The starting design is an antibody Fv set against the ribonuclease P protein component from the Microgenomates group.

Target: MMLRKENRLTKRVDFQKVLKQGKMVQGRLFSLSFLKSPEDFQPKFGIIVSNKISKRAVARNRIRRLLREAIRKSLVRAPRGSIFVLLTKKSALEAKSNQVEDDLKYMFSKCGI

Starting design: VH: EVQLVQSGAEVKKPGASVKVSCKASGYTFTNHYMHWVRQAPGQGLEWMGRIRPSDGKTNYAQKFQGRVTMTRDTSISTAYMELSRLRSDDTAVYYCARSPEPYWGQGTLVTVSS VL: QSVLTQPPSVSEAPRQRVTISCSGSSSNINPEWIHWYQQLPGKAPKLLIYYYNIRPAGVSDRFSGSKSGTSASLAISGLQSEDEADYYCAAFDDSLKVYVFGGGTKLTVL

Numbering is sequential along each chain, and residues without a chain label are the target's. Heavy-chain CDR-H3 lies across Val76 to Pro79, while CDR-H1 holds the C-terminal tail. Light-chain CDR-L2 covers Arg4, Arg72 and Leu75, and CDR-H2 and CDR-L3 form salt bridges with Asp40 and Arg80, respectively. All structures and outcomes here come from computational prediction, not measurement.

## Candidate 1

Heavy-chain T30V replaces a CDR-H1 threonine whose backbone hydrogen-bonds to Lys36. Predicted affinity is much lower. The valine makes no lasting contact. Since it has the same backbone atoms, losing the hydroxyl may act indirectly, through loop shape.

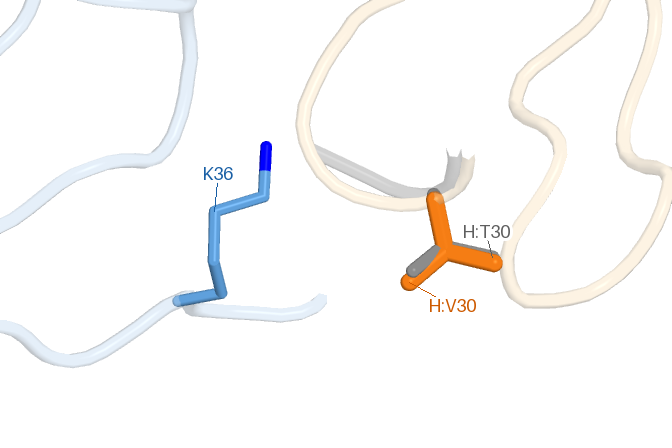
Heavy-chain T30V beside Lys36, with the old side chain gray, the new one orange and target residues blue. In every panel, a dashed line is a polar contact in that particular model; the text goes by what most predictions agree on, which may be fewer bonds.

## Candidate 2

Light-chain F92L and D94S alter CDR-L3, where the phenylalanine packs against Arg80 and the aspartate pairs with it, close to the like-charged Asp40. Predicted affinity falls sharply. The leucine only grazes Arg80, the serine contacts nothing steadily, and heavy-chain contacts with Lys36 and Arg77 are lost. Arg80 probably benefits from a flat ring and a countercharge, though their contributions are not separated.

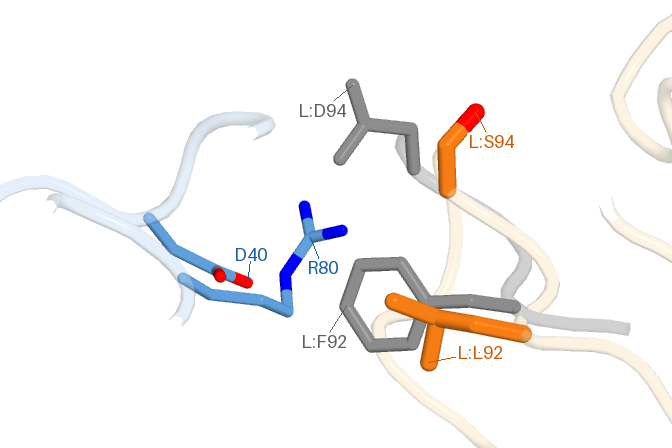
Light-chain F92L and D94S with Asp40 and Arg80.

## Candidate 3

Light-chain Y50R replaces a framework tyrosine resting on Leu75 and Val76. The result is far lower predicted affinity, with no reliable pose. A long, positive side chain plausibly suits neither this nonpolar patch nor its basic neighbors.

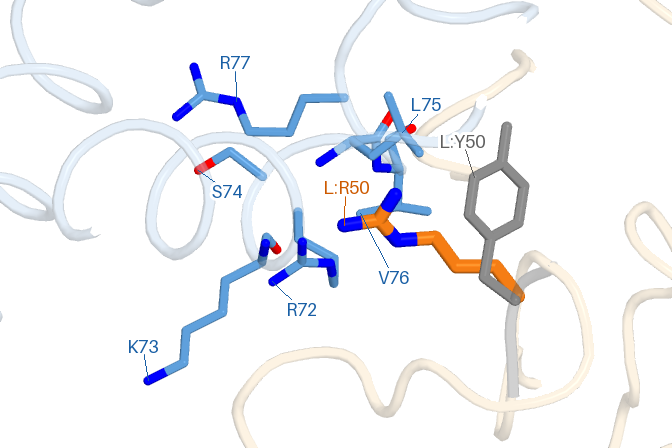
Light-chain Y50R overlaid on the earlier pose, near Arg72 through Arg77.

## Candidate 4

Heavy-chain P100T removes the CDR-H3 proline lying along Val76 to Pro79. Predicted affinity drops steeply. Threonine keeps Arg77 to Pro79 but loses Val76, and heavy-chain His32 leaves Ile113. In this setting the rigid ring may help seat both loops.

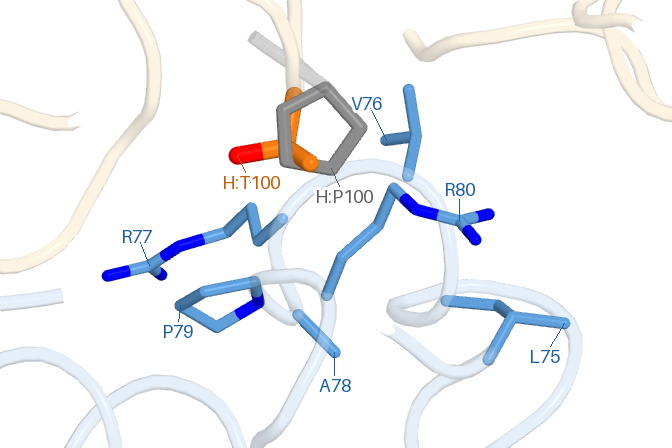
Heavy-chain P100T against Leu75 through Arg80.

## Candidate 5

Heavy-chain R50H changes Asp40's salt-bridge partner, heavy-chain P100Y the proline on Val76 to Pro79, and light-chain Y50I the tyrosine on Leu75 and Val76. Together they give much lower predicted affinity and no dependable pose. Lost charge pairing or crowding could be responsible.

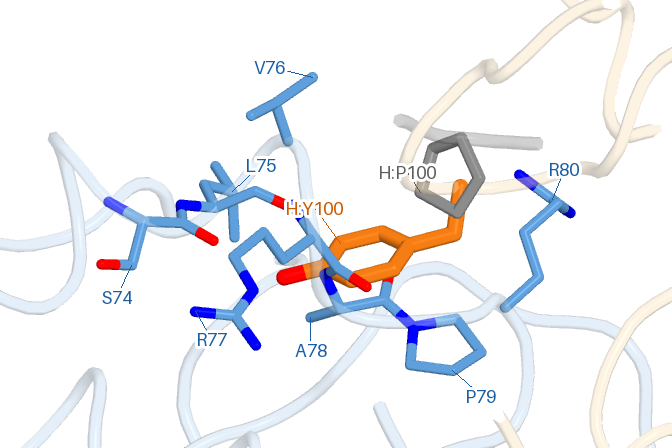
Heavy-chain P100Y superimposed on the earlier pose, beside Ser74 through Arg80.

## Candidate 6

Heavy-chain Y33F takes the hydroxyl from a CDR-H1 tyrosine that brushes Asp40 and Arg80, while light-chain I54V shortens a CDR-L2 residue packed against Arg72. Predicted affinity is far lower, and the placement is uncertain. The original contacts do not explain so large an effect.

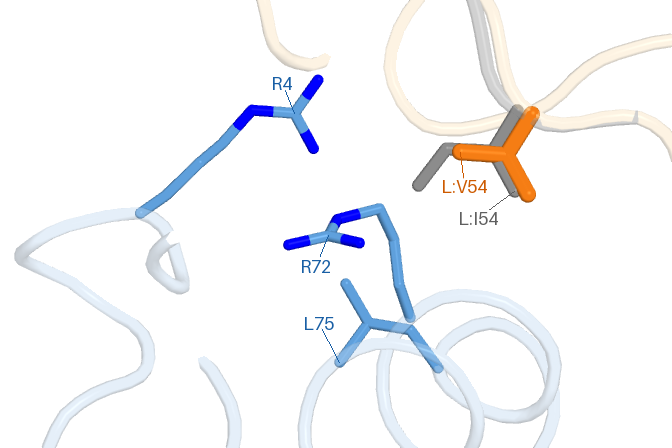
Light-chain I54V overlaid on the earlier pose, with Arg4, Arg72 and Leu75.

## Candidate 7

Heavy-chain Y33H changes the ring near Asp40 and Arg80, and light-chain Y50G removes the side chain on Leu75 and Val76. Predicted affinity is higher, and both enter the working design.

The histidine and glycine scarcely touch the target. However, light-chain Tyr51 gains Val76 and light-chain Ile54 gains Leu75 and Val76, although heavy-chain Thr30 loses its bond to Lys36. Removing bulk may let CDR-L2 settle onto the nonpolar patch, but neither replacement is tested alone.

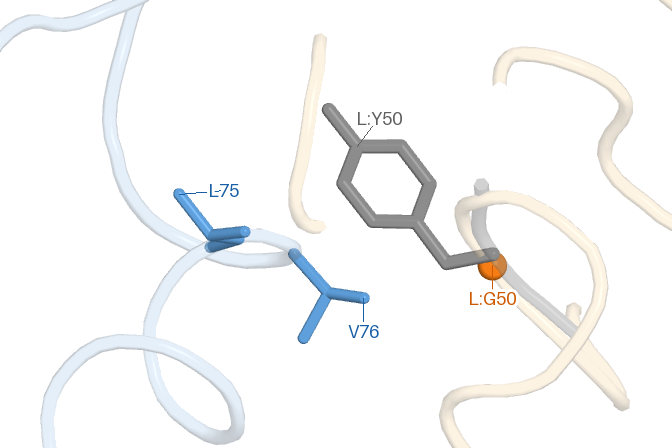
Light-chain Y50G beside Leu75 and Val76.

## Candidate 8

Heavy-chain P100T returns in the new background, where the proline still covers Val76 to Pro79. This time predicted affinity rises, and the working design takes the threonine. It only skims Val76 to Ala78, so contacts do not explain the gain. The preference here evidently depends on the surrounding sequence.

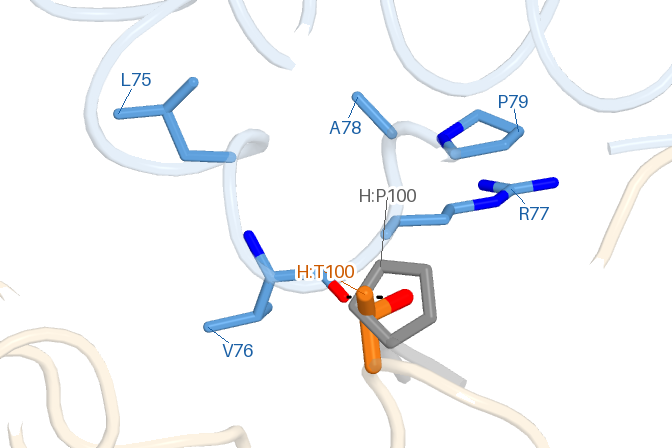
Heavy-chain P100T with Leu75 through Pro79.

## Candidate 9

Light-chain Y52M replaces a CDR-L2 tyrosine that initially packed against Arg4 but now has no steady partner. Predicted affinity is much lower, and no trustworthy pose emerges. Direct contacts offer no explanation.

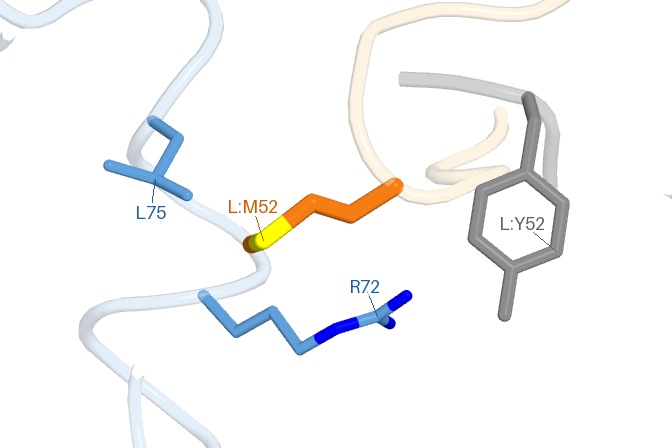
Light-chain Y52M placed on the earlier pose, near Arg72 and Leu75.

## Candidate 10

Heavy-chain R52K swaps the CDR-H2 arginine that hydrogen-bonds to the Pro38 backbone. Predicted affinity is essentially unchanged, and the arginine stays. Lysine makes the same bond, suggesting that either long donor serves.

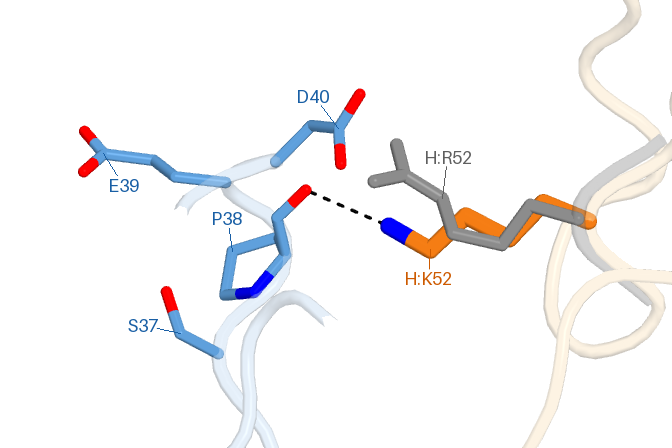
Heavy-chain R52K beside Ser37 through Asp40.

## Candidate 11

Heavy-chain H33K replaces the histidine grazing Asp40, and heavy-chain E101M replaces a CDR-H3 glutamate that now only packs against Arg77. The pair has lower predicted affinity. The lysine forms a salt bridge with Asp40 and light-chain Tyr52 regains Arg4, but the methionine has no steady contact and heavy-chain Asn31 loses a backbone bond to Lys36. The new charge pair apparently does not offset the other changes.

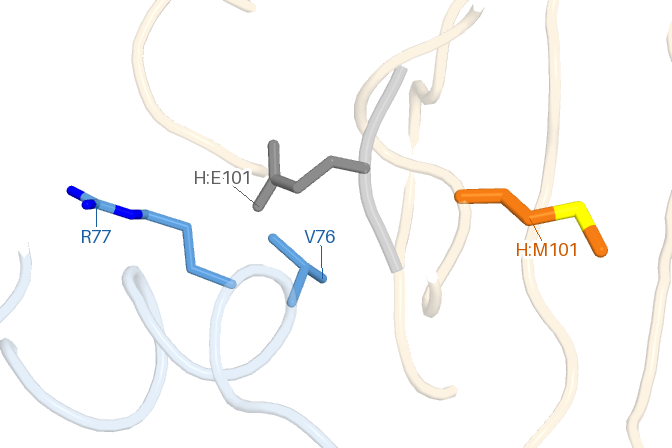
Heavy-chain E101M near Val76 and Arg77.

## Candidate 12

Heavy-chain T30V and T100P replace threonines lightly touching Lys36 and Val76 to Ala78, respectively, while light-chain Y52M replaces the unpartnered tyrosine. Predicted affinity falls a long way, leaving no credible pose. Each has been unfavorable in a single-residue comparison, so none can be singled out.

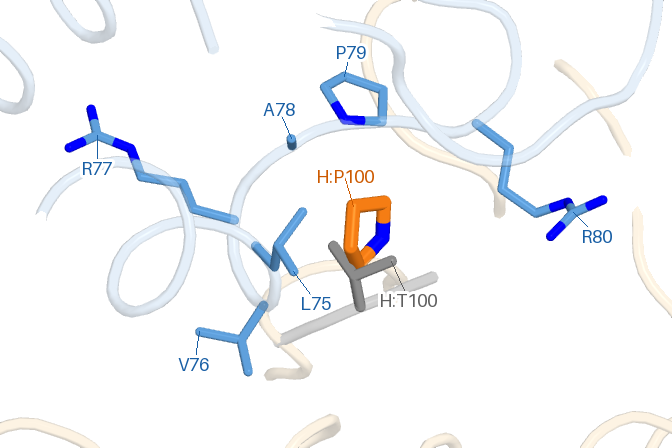
Heavy-chain T100P overlaid on the earlier pose, along Leu75 through Arg80.

## Candidate 13

Heavy-chain T100A trims the threonine skimming Val76 to Ala78. Light-chain N30G changes a CDR-L1 residue without steady contact, and light-chain N53W replaces a hydrogen-bond partner of Arg72. Predicted affinity is far lower and the pose unresolved. Tryptophan's bulk or glycine's flexibility might disturb the fit.

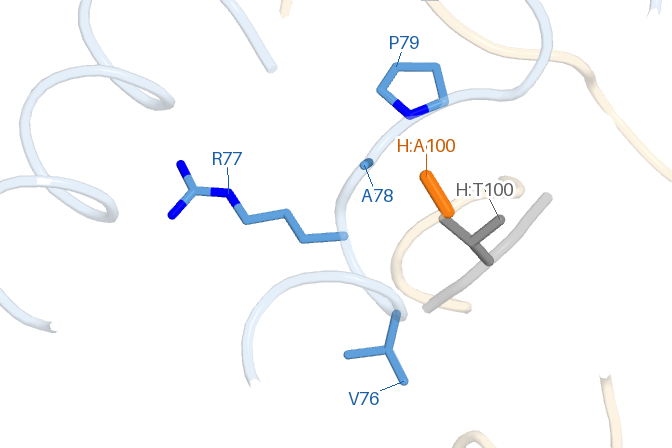
Heavy-chain T100A superimposed on the earlier pose, with Val76 through Pro79.

## Candidate 14

Light-chain I54V, now alone, shortens the isoleucine lying against Arg72 and Lys73. Predicted affinity holds about level, and isoleucine is retained. Valine keeps only Lys73, so packing on Arg72 seems dispensable here. That casts suspicion on heavy-chain Y33F in candidate 6, though the background differs.

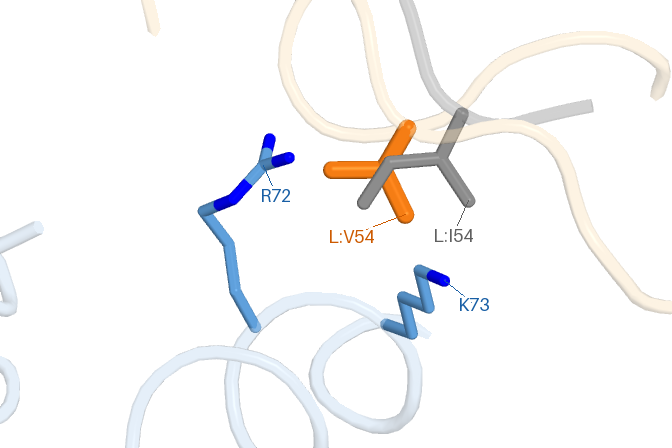
Light-chain I54V with Arg72 and Lys73.

## Candidate 15

Heavy-chain T100P restores proline where threonine skims Val76 to Ala78, and light-chain I54L reshapes the residue on Arg72 and Lys73. Much lower predicted affinity follows. Yet proline covers Val76 to Pro79, and leucine packs against Arg72 and Leu75. The proline undoes candidate 8's gain and leucine's branching may fit poorly, but the contacts reveal no clear cause.

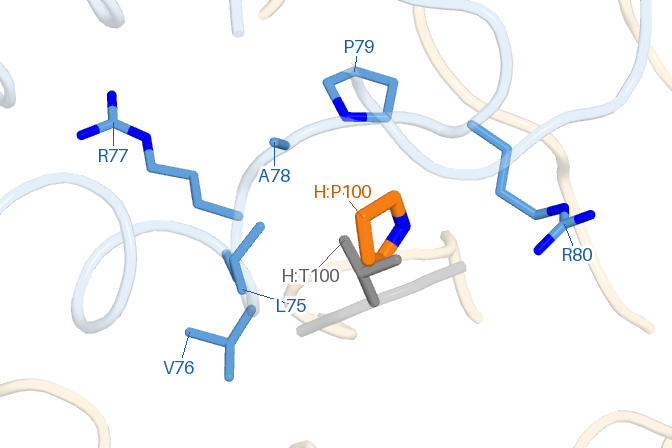
Heavy-chain T100P against Leu75 through Arg80.

## Candidate 16

Heavy-chain T100P and E101M replace the threonine near Val76 to Ala78 and the glutamate on Arg77, alongside light-chain Y52M at a position without steady contact. Predicted affinity is higher, and all three join the working design. Proline packs along Val76 to Ala78, while neither methionine holds a contact. Each replacement has appeared in a poorer candidate, so the benefit probably belongs to the combination, perhaps through loop conformation.

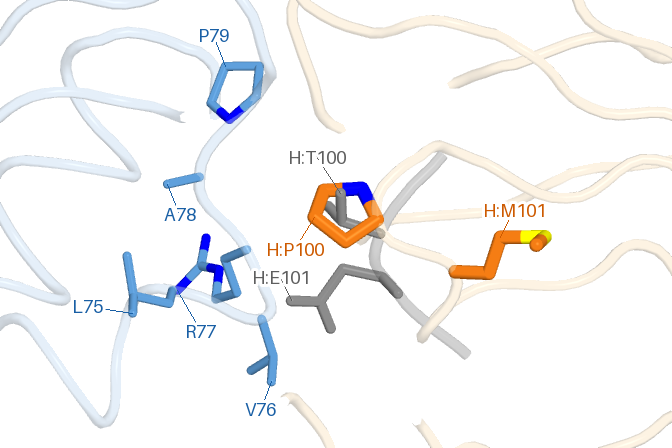
Heavy-chain T100P and E101M beside Leu75 through Pro79.

## Candidate 17

Heavy-chain N31T replaces an asparagine that packs against Phe34 and hydrogen-bonds to Lys36 and the backbones of Cys111 and Gly112. Heavy-chain R98S removes a CDR-H3 positive charge near Arg77. Predicted affinity goes down.

Threonine keeps Phe34 and Lys36 but loses both tail bonds, and serine has no lasting contact. Heavy-chain His32 gains a bond to the Arg77 backbone, while heavy-chain Pro100 loses Ala78. Losing the amide's reach to the tail may outweigh any relief from repulsion.

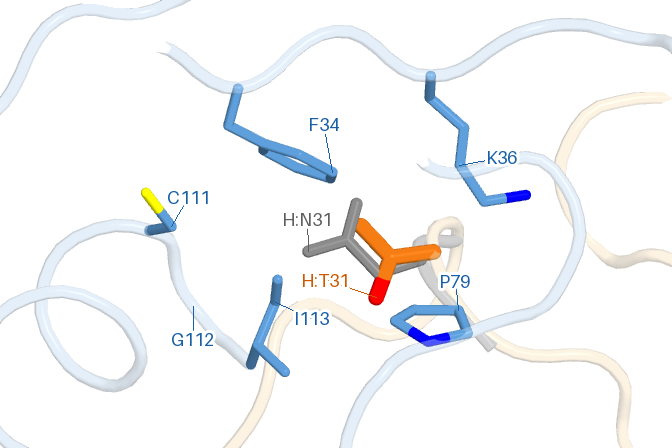
Heavy-chain N31T with Phe34, Lys36 and Cys111 through Ile113.

## Candidate 18

Heavy-chain R98K and P102R change CDR-H3 residues near Arg77 and just touching Val76, respectively, and light-chain F92L removes the ring on Arg80. Predicted affinity is far lower, without a convincing pose. Extra positive charge beside this basic surface and weaker packing on Arg80 are both plausible causes.

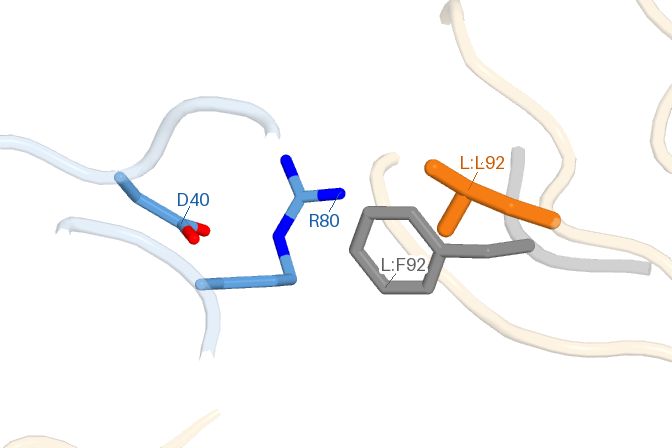
Light-chain F92L overlaid on the earlier pose, near Asp40 and Arg80.

## The final design

Candidate 16 is the best overall, with a confidently modelled interface and far higher predicted affinity than the start. It carries heavy-chain Y33H and E101M and light-chain Y50G and Y52M, with heavy-chain Pro100 restored.

Final design: VH: EVQLVQSGAEVKKPGASVKVSCKASGYTFTNHHMHWVRQAPGQGLEWMGRIRPSDGKTNYAQKFQGRVTMTRDTSISTAYMELSRLRSDDTAVYYCARSPMPYWGQGTLVTVSS VL: QSVLTQPPSVSEAPRQRVTISCSGSSSNINPEWIHWYQQLPGKAPKLLIGYMNIRPAGVSDRFSGSKSGTSASLAISGLQSEDEADYYCAAFDDSLKVYVFGGGTKLTVL

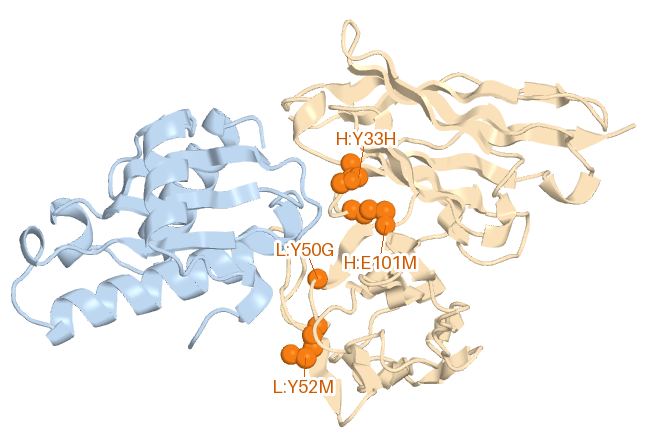
The final complex, with the target pale blue, the binder pale orange and side chains that differ from the start as orange spheres.

The predictions favor nonpolar coverage of Leu75 to Ala78, supplied by heavy-chain Pro100 and light-chain Leu47, Tyr51 and Ile54, with glycine leaving room at light-chain position 50. At the target's tail, they favor the amide of heavy-chain Asn31, supported by heavy-chain Thr28 on Gly112 and heavy-chain His32 on Pro79 and Ile113.

Around this core, the preferred model pairs Arg80 with a ring and an acid (light-chain Phe92 and Asp94), and Arg4 with the same chemistry (light-chain Trp33 and Glu32). Asp40 meets the positive heavy-chain Arg50, and Arg72 the polar light-chain Asn53. Several of these roles rest on modelled contacts rather than isolated replacements. The Pro38 backbone accepts either arginine or lysine at heavy-chain position 52.

The predictions argue against adding positive charge near Val76, stripping Arg80 of its partners, or putting valine at heavy-chain position 30. Heavy-chain positions 100 and 101 and light-chain position 52 are best judged together, since a replacement that lowers predicted affinity in one setting can belong to a favored combination in another.